Interviewer: The target's only tryptophan lies in a helix at the binding site. The protein is an endoribonuclease L-PSP from Agaricomycetes: MASVQKINSDENPKHTHILSHATKVPGLIFLSGQTPVGQDGKVVAGGIKEHTAQCITNLGNVLKAAGSSWENVVKVNVYLKNMDDFGSMNEVYEKLLPAPKPARTCIQAAKLPNDVDVEIEAIAAY

Our starting design is a 71-residue minibinder: GKPSVPLTQEDKQALGTVEIFAKDDPEVKELVEAIPDPDILLRAARDFRKGGDPSVPALIKVLRKFIEGNQ

Modelled complex:
Amino acid sequence: MASVQKINSDENPKHTHILSHATKVPGLIFLSGQTPVGQDGKVVAGGIKEHTAQCITNLGNVLKAAGSSWENVVKVNVYLKNMDDFGSMNEVYEKLLPAPKPARTCIQAAKLPNDVDVEIEAIAAY
Amino acid sequence: GKPSVPLTQEDKQALGTVEIFAKDDPEVKELVEAIPDPDILLRAARDFRKGGDPSVPALIKVLRKFIEGNQ
């Protein structure tokens, strides 16, 4: 039977009744999508650039708790409330993620939790 | 310049966030330019990230703190 670990970071709000922040199997880590919330569970102040940075921070916290890092991320999915934010989101994404960049998909979602403007999820190696 | 210590990925993200806001906000740009020592700028970026408030006013407050502390 394959080993499966359920991982949560104390640096992020937990919702363990419905999800873990990540699940870890041999070779791969699957991270739950992160919205731009702070530790209090509220969306942080600002617009799409601050929100993109916060999602990246929140995923980084989970990567660290899972024993990985952004350099080991193999796939990212970005979900935008409005595709008009694509350029501004990319400016932050390009600056904050290490090169070479992981594989990526970006789509406009019909609606995101709490009507946020961005959610980001990742899959990492370790 | 470059900080004197190896940067973690968290450090690169903290500095990168400061750079993004400096590009968009003239007051942030001026304050960053007033911190020529890259090790001091790194400490300011770390403090901003740790504070948990990612807003431009919060960044300005942190940058002013580090400028005043290094006169």

How do the two meet?

Designer: The binder's first helix lies along the target's helices, while its third helix and a loop touch the target's Thr57 and Val44. Every structure and binding effect we discuss is computed, not measured. Each mutant is built on, and compared with, the best so far: the working design.

Interviewer: What does Glu19→Val do, in the binder's first helix?

Designer: The modelled interface deteriorates. Glu19 rests against the target's Lys95 and forms a salt bridge with it, which valine cannot do. The mutant has no reliable pose, so its contacts are unknown.

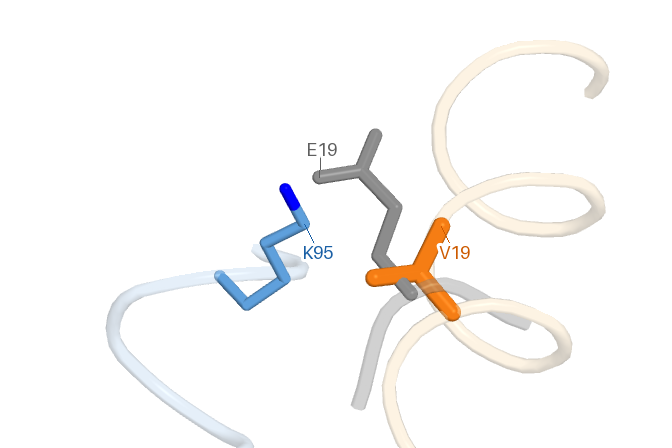
Glu19→Val beside the target's Lys95, with the old side chain gray, the new one orange and target residues blue. In every panel, a dashed line is a polar contact in that particular model; the text counts only contacts that most of the models share.

Interviewer: And Asp24→Gln, further along that helix?

Designer: It deteriorates sharply, leaving the binder's placement uncertain. Asp24 pairs with the target's Lys49 but also sits near the like-charged Glu91. A neutral amide removes both effects, and the attraction apparently matters more.

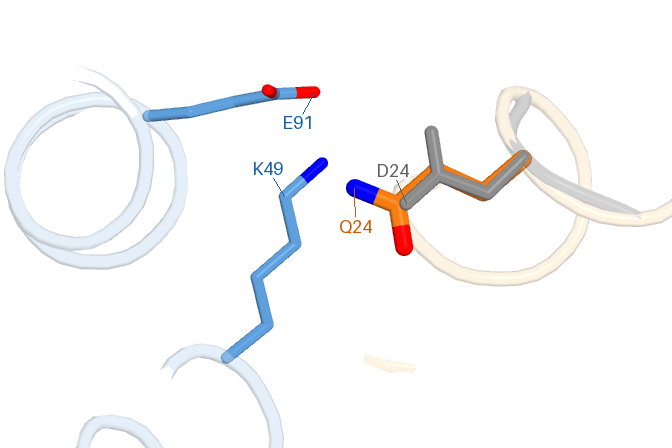
Asp24→Gln, laid onto the earlier design's pose, with the target's Lys49 and Glu91.

Interviewer: What about Arg49→Thr, in the binder's third helix?

Designer: Again the modelled interface deteriorates, and no trustworthy pose emerges. The long arginine leans on the target's Thr57, which threonine may be too short to reach. We still have the starting design.

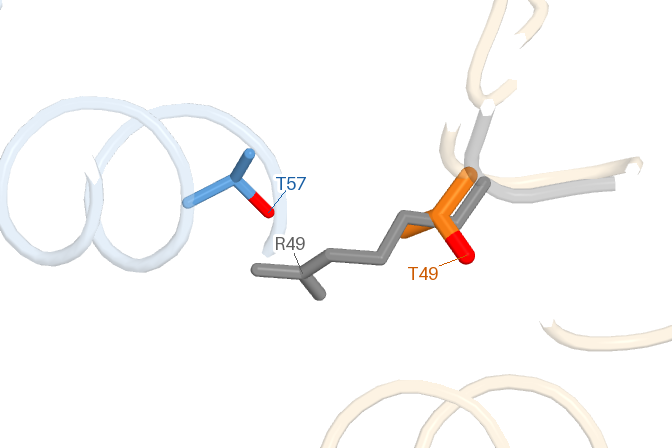
Arg49→Thr near the target's Thr57.

Interviewer: How does Gln9→Met fare, early in the first helix?

Designer: The modelled interface improves, making this the working design. Gln9 touches the target's Glu71 and Pro98 and hydrogen-bonds to its Leu96 backbone. Methionine gives up that bond but adds packing against the tryptophan, Trp70, which probably suits a flexible, nonpolar chain. The binder's Arg49 also gains a hydrogen bond to Thr57.

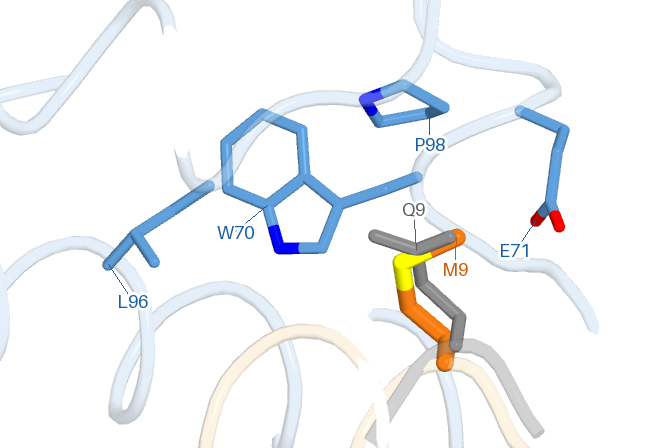
Gln9→Met among the target's Trp70, Glu71, Leu96 and Pro98.

Interviewer: What comes of Thr17→Ile together with Gly69→Lys?

Designer: The pair improves the modelled interface, and both carry forward. Thr17, in the first helix, only grazes the target's Ala53 and Leu96, whereas isoleucine settles against Ala53 and Val92. Position 69, in the fourth helix, makes no lasting contact either way, and the binder's Arg49 loses its new hydrogen bond. Better nonpolar packing is a plausible cause, but neither mutation is tested alone.

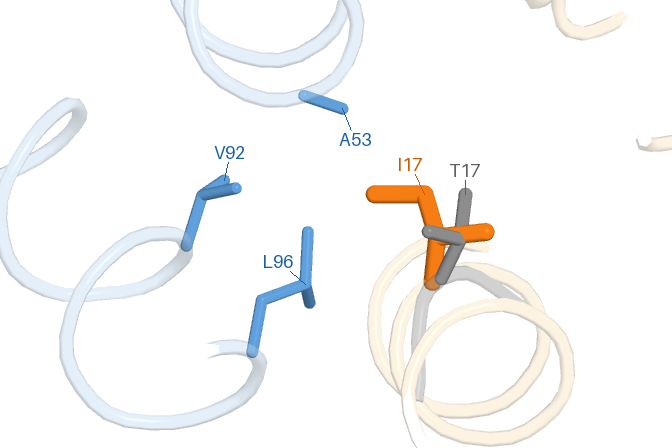
Thr17→Ile with the target's Ala53, Val92 and Leu96.

Interviewer: And Glu19→Arg?

Designer: That makes the modelled interface deteriorate. Arginine still lies against the target's Lys95, but the salt bridge disappears. Taken with the valine mutant, this suggests the negative charge is what counts.

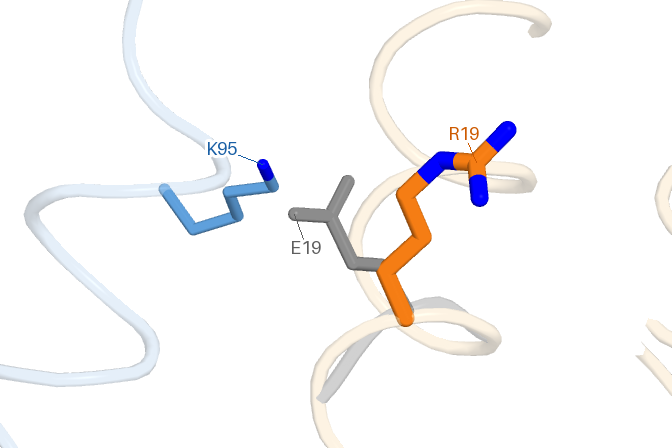
Glu19→Arg beside the target's Lys95.

Interviewer: What happens with Met9→Leu plus Gly52→Arg?

Designer: The modelled interface deteriorates. Leucine keeps the target's Trp70 and Pro98 but loses Glu71. In the binder's loop, Gly52 merely brushes Val44, while arginine makes a salt bridge to Glu11 and a hydrogen bond to Gln39. Despite those additions the pair is dropped, and we cannot say which mutation is responsible.

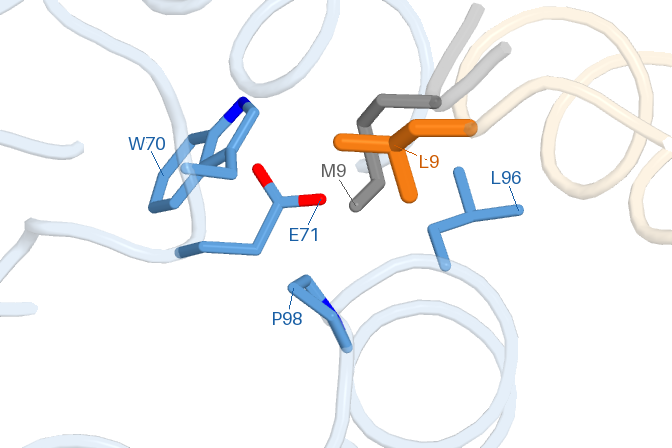
Met9→Leu among the target's Trp70, Glu71, Leu96 and Pro98.

Interviewer: And Ile20→Thr with Lys23→Leu, both in the first helix?

Designer: Here it deteriorates greatly, with no dependable pose. Ile20 nestles against the target's Val92 and Lys95, and Lys23 pairs with Glu91. Threonine offers less nonpolar surface and leucine has no charge, so either or both could explain it.

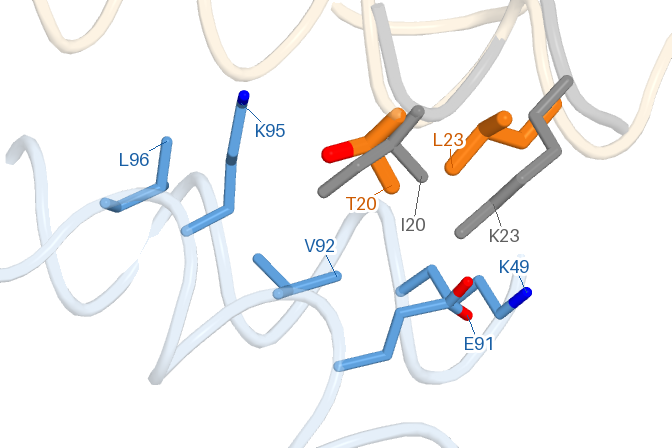
Ile20→Thr and Lys23→Leu with the target's Lys49, Glu91, Val92, Lys95 and Leu96.

Interviewer: What does Pro54→Phe do in the loop?

Designer: It improves the modelled interface and joins the working design. Proline touches the target's Val44. Phenylalanine instead lies on Gln54 and Thr57, and its backbone hydrogen-bonds to Gln54. Unlike proline, it has a backbone NH to donate, which may help.

The binder's neighboring residues adjust too: Gly52 bonds to Gln54 through its backbone, Asp53 takes over Val44, and Arg49 hydrogen-bonds to Asn61. Further off, Glu19 stops packing against Lys95.

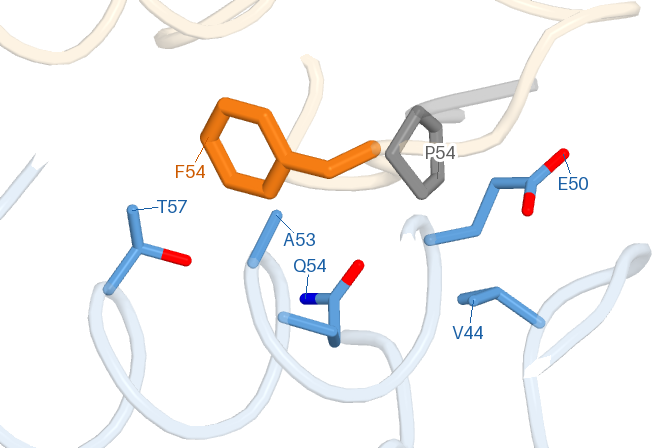
Pro54→Phe with the target's Val44, Glu50, Ala53, Gln54 and Thr57.

Interviewer: How about Ile17→Leu?

Designer: The modelled interface deteriorates markedly. In the working design, Ile17 now sits against the target's Ala53 and Leu96. Leucine touches the same residues, so the contacts don't explain the result. Perhaps isoleucine's branch near the backbone fits more snugly.

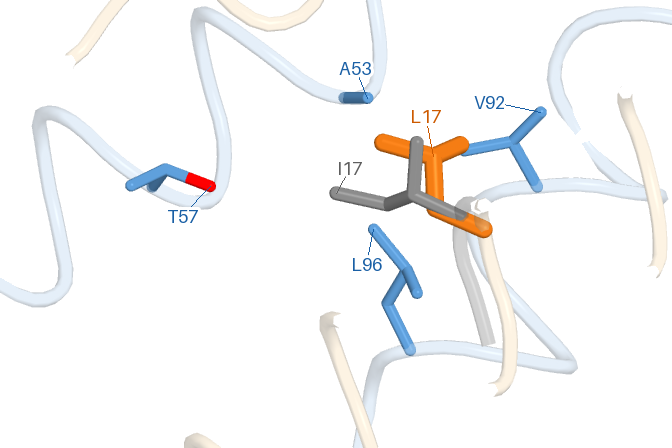
Ile17→Leu among the target's Ala53, Thr57, Val92 and Leu96.

Interviewer: And Asp24→Pro?

Designer: A steep deterioration follows. Proline makes no stable contact, forfeits the salt bridge to the target's Lys49, and may distort the helix. The binder's Arg49 and Phe54 gain some packing, but Asp53 leaves Val44 and Pro57 leaves Ala45. As with glutamine, the missing charge is a likely cause.

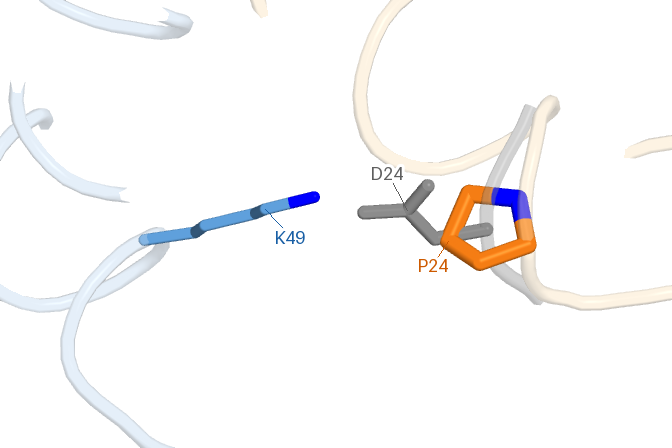
Asp24→Pro beside the target's Lys49.

Interviewer: What of Gln13→Asp, in the first helix?

Designer: The modelled interface deteriorates heavily. Gln13 both touches the target's Leu96 and hydrogen-bonds to its backbone. Aspartate keeps only the packing, presumably because it is shorter and cannot donate a hydrogen bond. The binder's Met9 also loses Glu71.

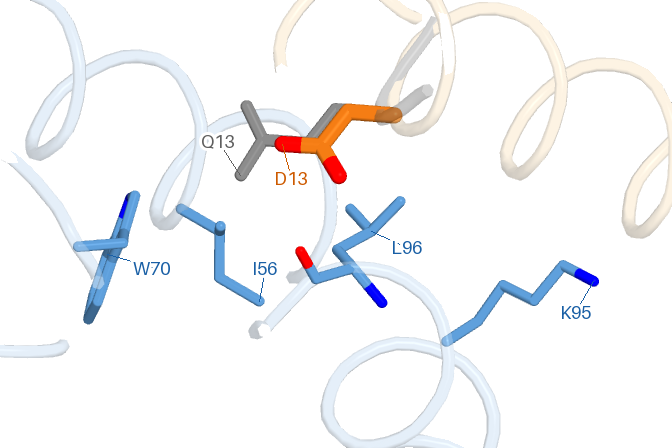
Gln13→Asp with the target's Ile56, Trp70, Lys95 and Leu96.

Interviewer: What does Asp53→Gly bring to the loop?

Designer: A deterioration of the modelled interface. Asp53 rests on the target's Val44, while glycine only skims Gly38, Val44 and Gln54. The binder's Gly52 switches its backbone bond from Gln54 to Gln39, and Val56 and Pro57 come away from Glu50 and Ala45. Added flexibility may let the loop drift.

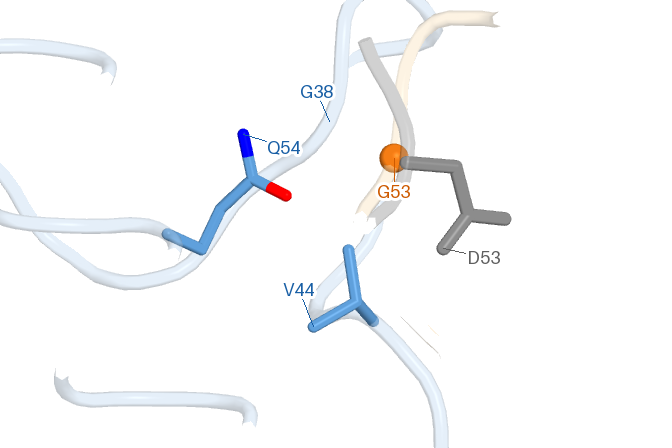
Asp53→Gly near the target's Gly38, Val44 and Gln54.

Interviewer: And Phe21→Lys, in the first helix?

Designer: The modelled interface deteriorates substantially. Phenylalanine lies against the target's Glu50, and lysine replaces that packing with a salt bridge. Meanwhile the binder's Asp53, Val56 and Pro57 lose their packing on the target. The ring may brace that region in a way an ion pair cannot.

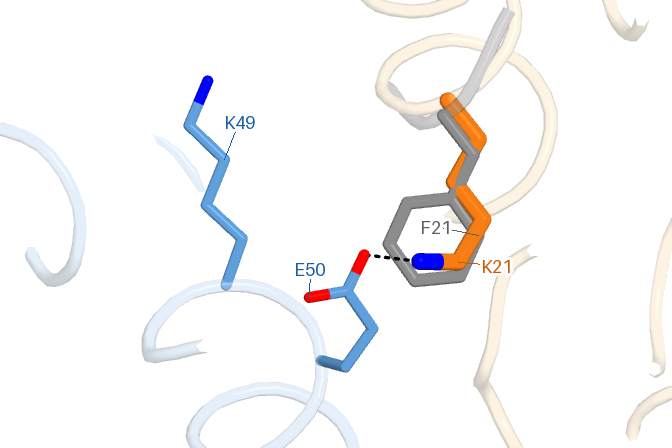
Phe21→Lys with the target's Lys49 and Glu50.

Interviewer: How does Met9→Tyr turn out?

Designer: With tyrosine, the modelled interface deteriorates. It keeps the target's Trp70 and Pro98 and hydrogen-bonds to the Leu96 backbone, but loses Glu71. The binder's Gln13 loses its own bond to that backbone, so the ring may just displace an existing partner.

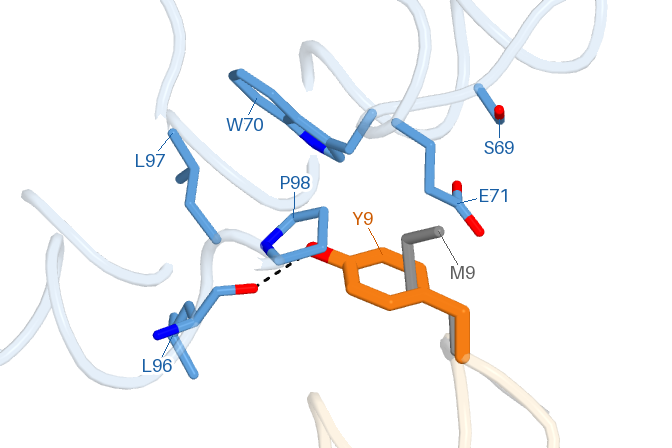
Met9→Tyr with the target's Ser69, Trp70, Glu71, Leu96, Leu97 and Pro98.

Interviewer: What about Ile17→Tyr with Val56→Asn?

Designer: Together they make the modelled interface deteriorate. Tyrosine keeps the target's Ala53 but trades Leu96 for Glu50. In the fourth helix, asparagine hardly reaches Glu50, where valine sat closely. The binder's Glu19, Phe21 and Arg49 gain packing, while Asp53 and Pro57 lose theirs. Either mutation could be responsible, and neither is kept.

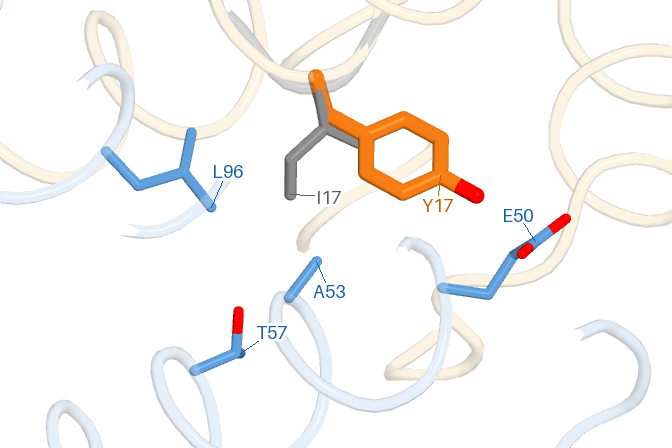
Ile17→Tyr with the target's Glu50, Ala53, Thr57 and Leu96.

Interviewer: And Phe54→Ile?

Designer: The modelled interface improves, and the mutation stays. Isoleucine preserves the backbone bond to the target's Gln54 and the packing on Gln54 and Thr57, and adds Ala53. The binder's Arg49 settles onto Thr57, though Asp53 leaves Val44. A compact, branched side chain seems to fit this helix face better than a ring.

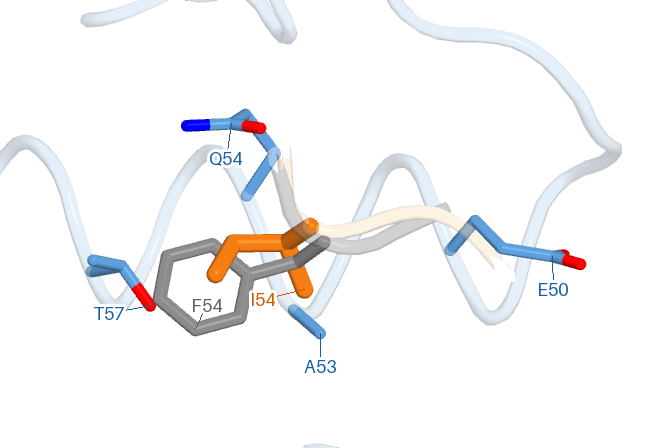
Phe54→Ile with the target's Glu50, Ala53, Gln54 and Thr57.

Interviewer: Which design comes out best overall?

Designer: That last mutant, carrying Gln9→Met, Thr17→Ile, Gly69→Lys and Pro54→Ile. Its modelled interface is confidently placed and greatly improved over the start. Its sequence is: GKPSVPLTMEDKQALGIVEIFAKDDPEVKELVEAIPDPDILLRAARDFRKGGDISVPALIKVLRKFIEKNQ

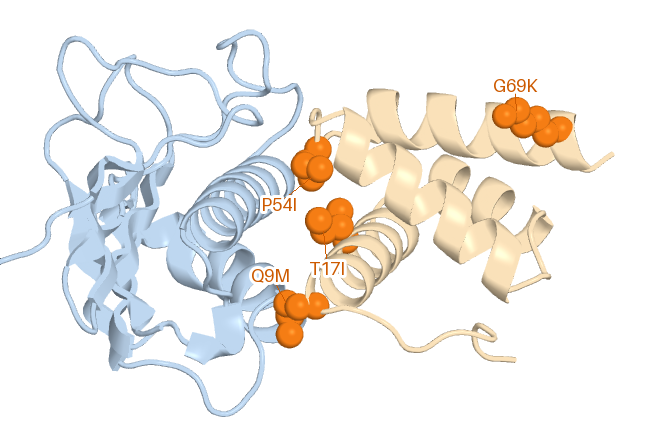
The final complex, target pale blue and binder pale orange, with side chains that differ from the start as orange spheres.

Interviewer: So what does this target want from a binder?

Designer: The predictions favor nonpolar packing along the first helix. That means flexible methionine at 9 against the target's Glu71 and Pro98, isoleucine at 17 against Ala53 and Leu96, and phenylalanine at 21 against Glu50. Ile20 covers Val92 and Lys95, though it is only tested in a pair.

They also favor polar partners: Gln13 for the target's Leu96 backbone, and acidic side chains at 19 and 24 for Lys95 and Lys49. The binder's Lys23 and Glu10 pair with Glu91 and Lys64, with their individual worth unresolved. Beyond that helix, the models prefer a long Arg49 reaching Thr57 and Asn61, and isoleucine at 54, its backbone bonded to the target's Gln54.

On these predictions, avoid removing the charge at 19 or 24, or placing aspartate at 13, leucine at 17, glycine at 53 or tyrosine at 9. Avoid, too, giving up the ring at 21 for a salt bridge.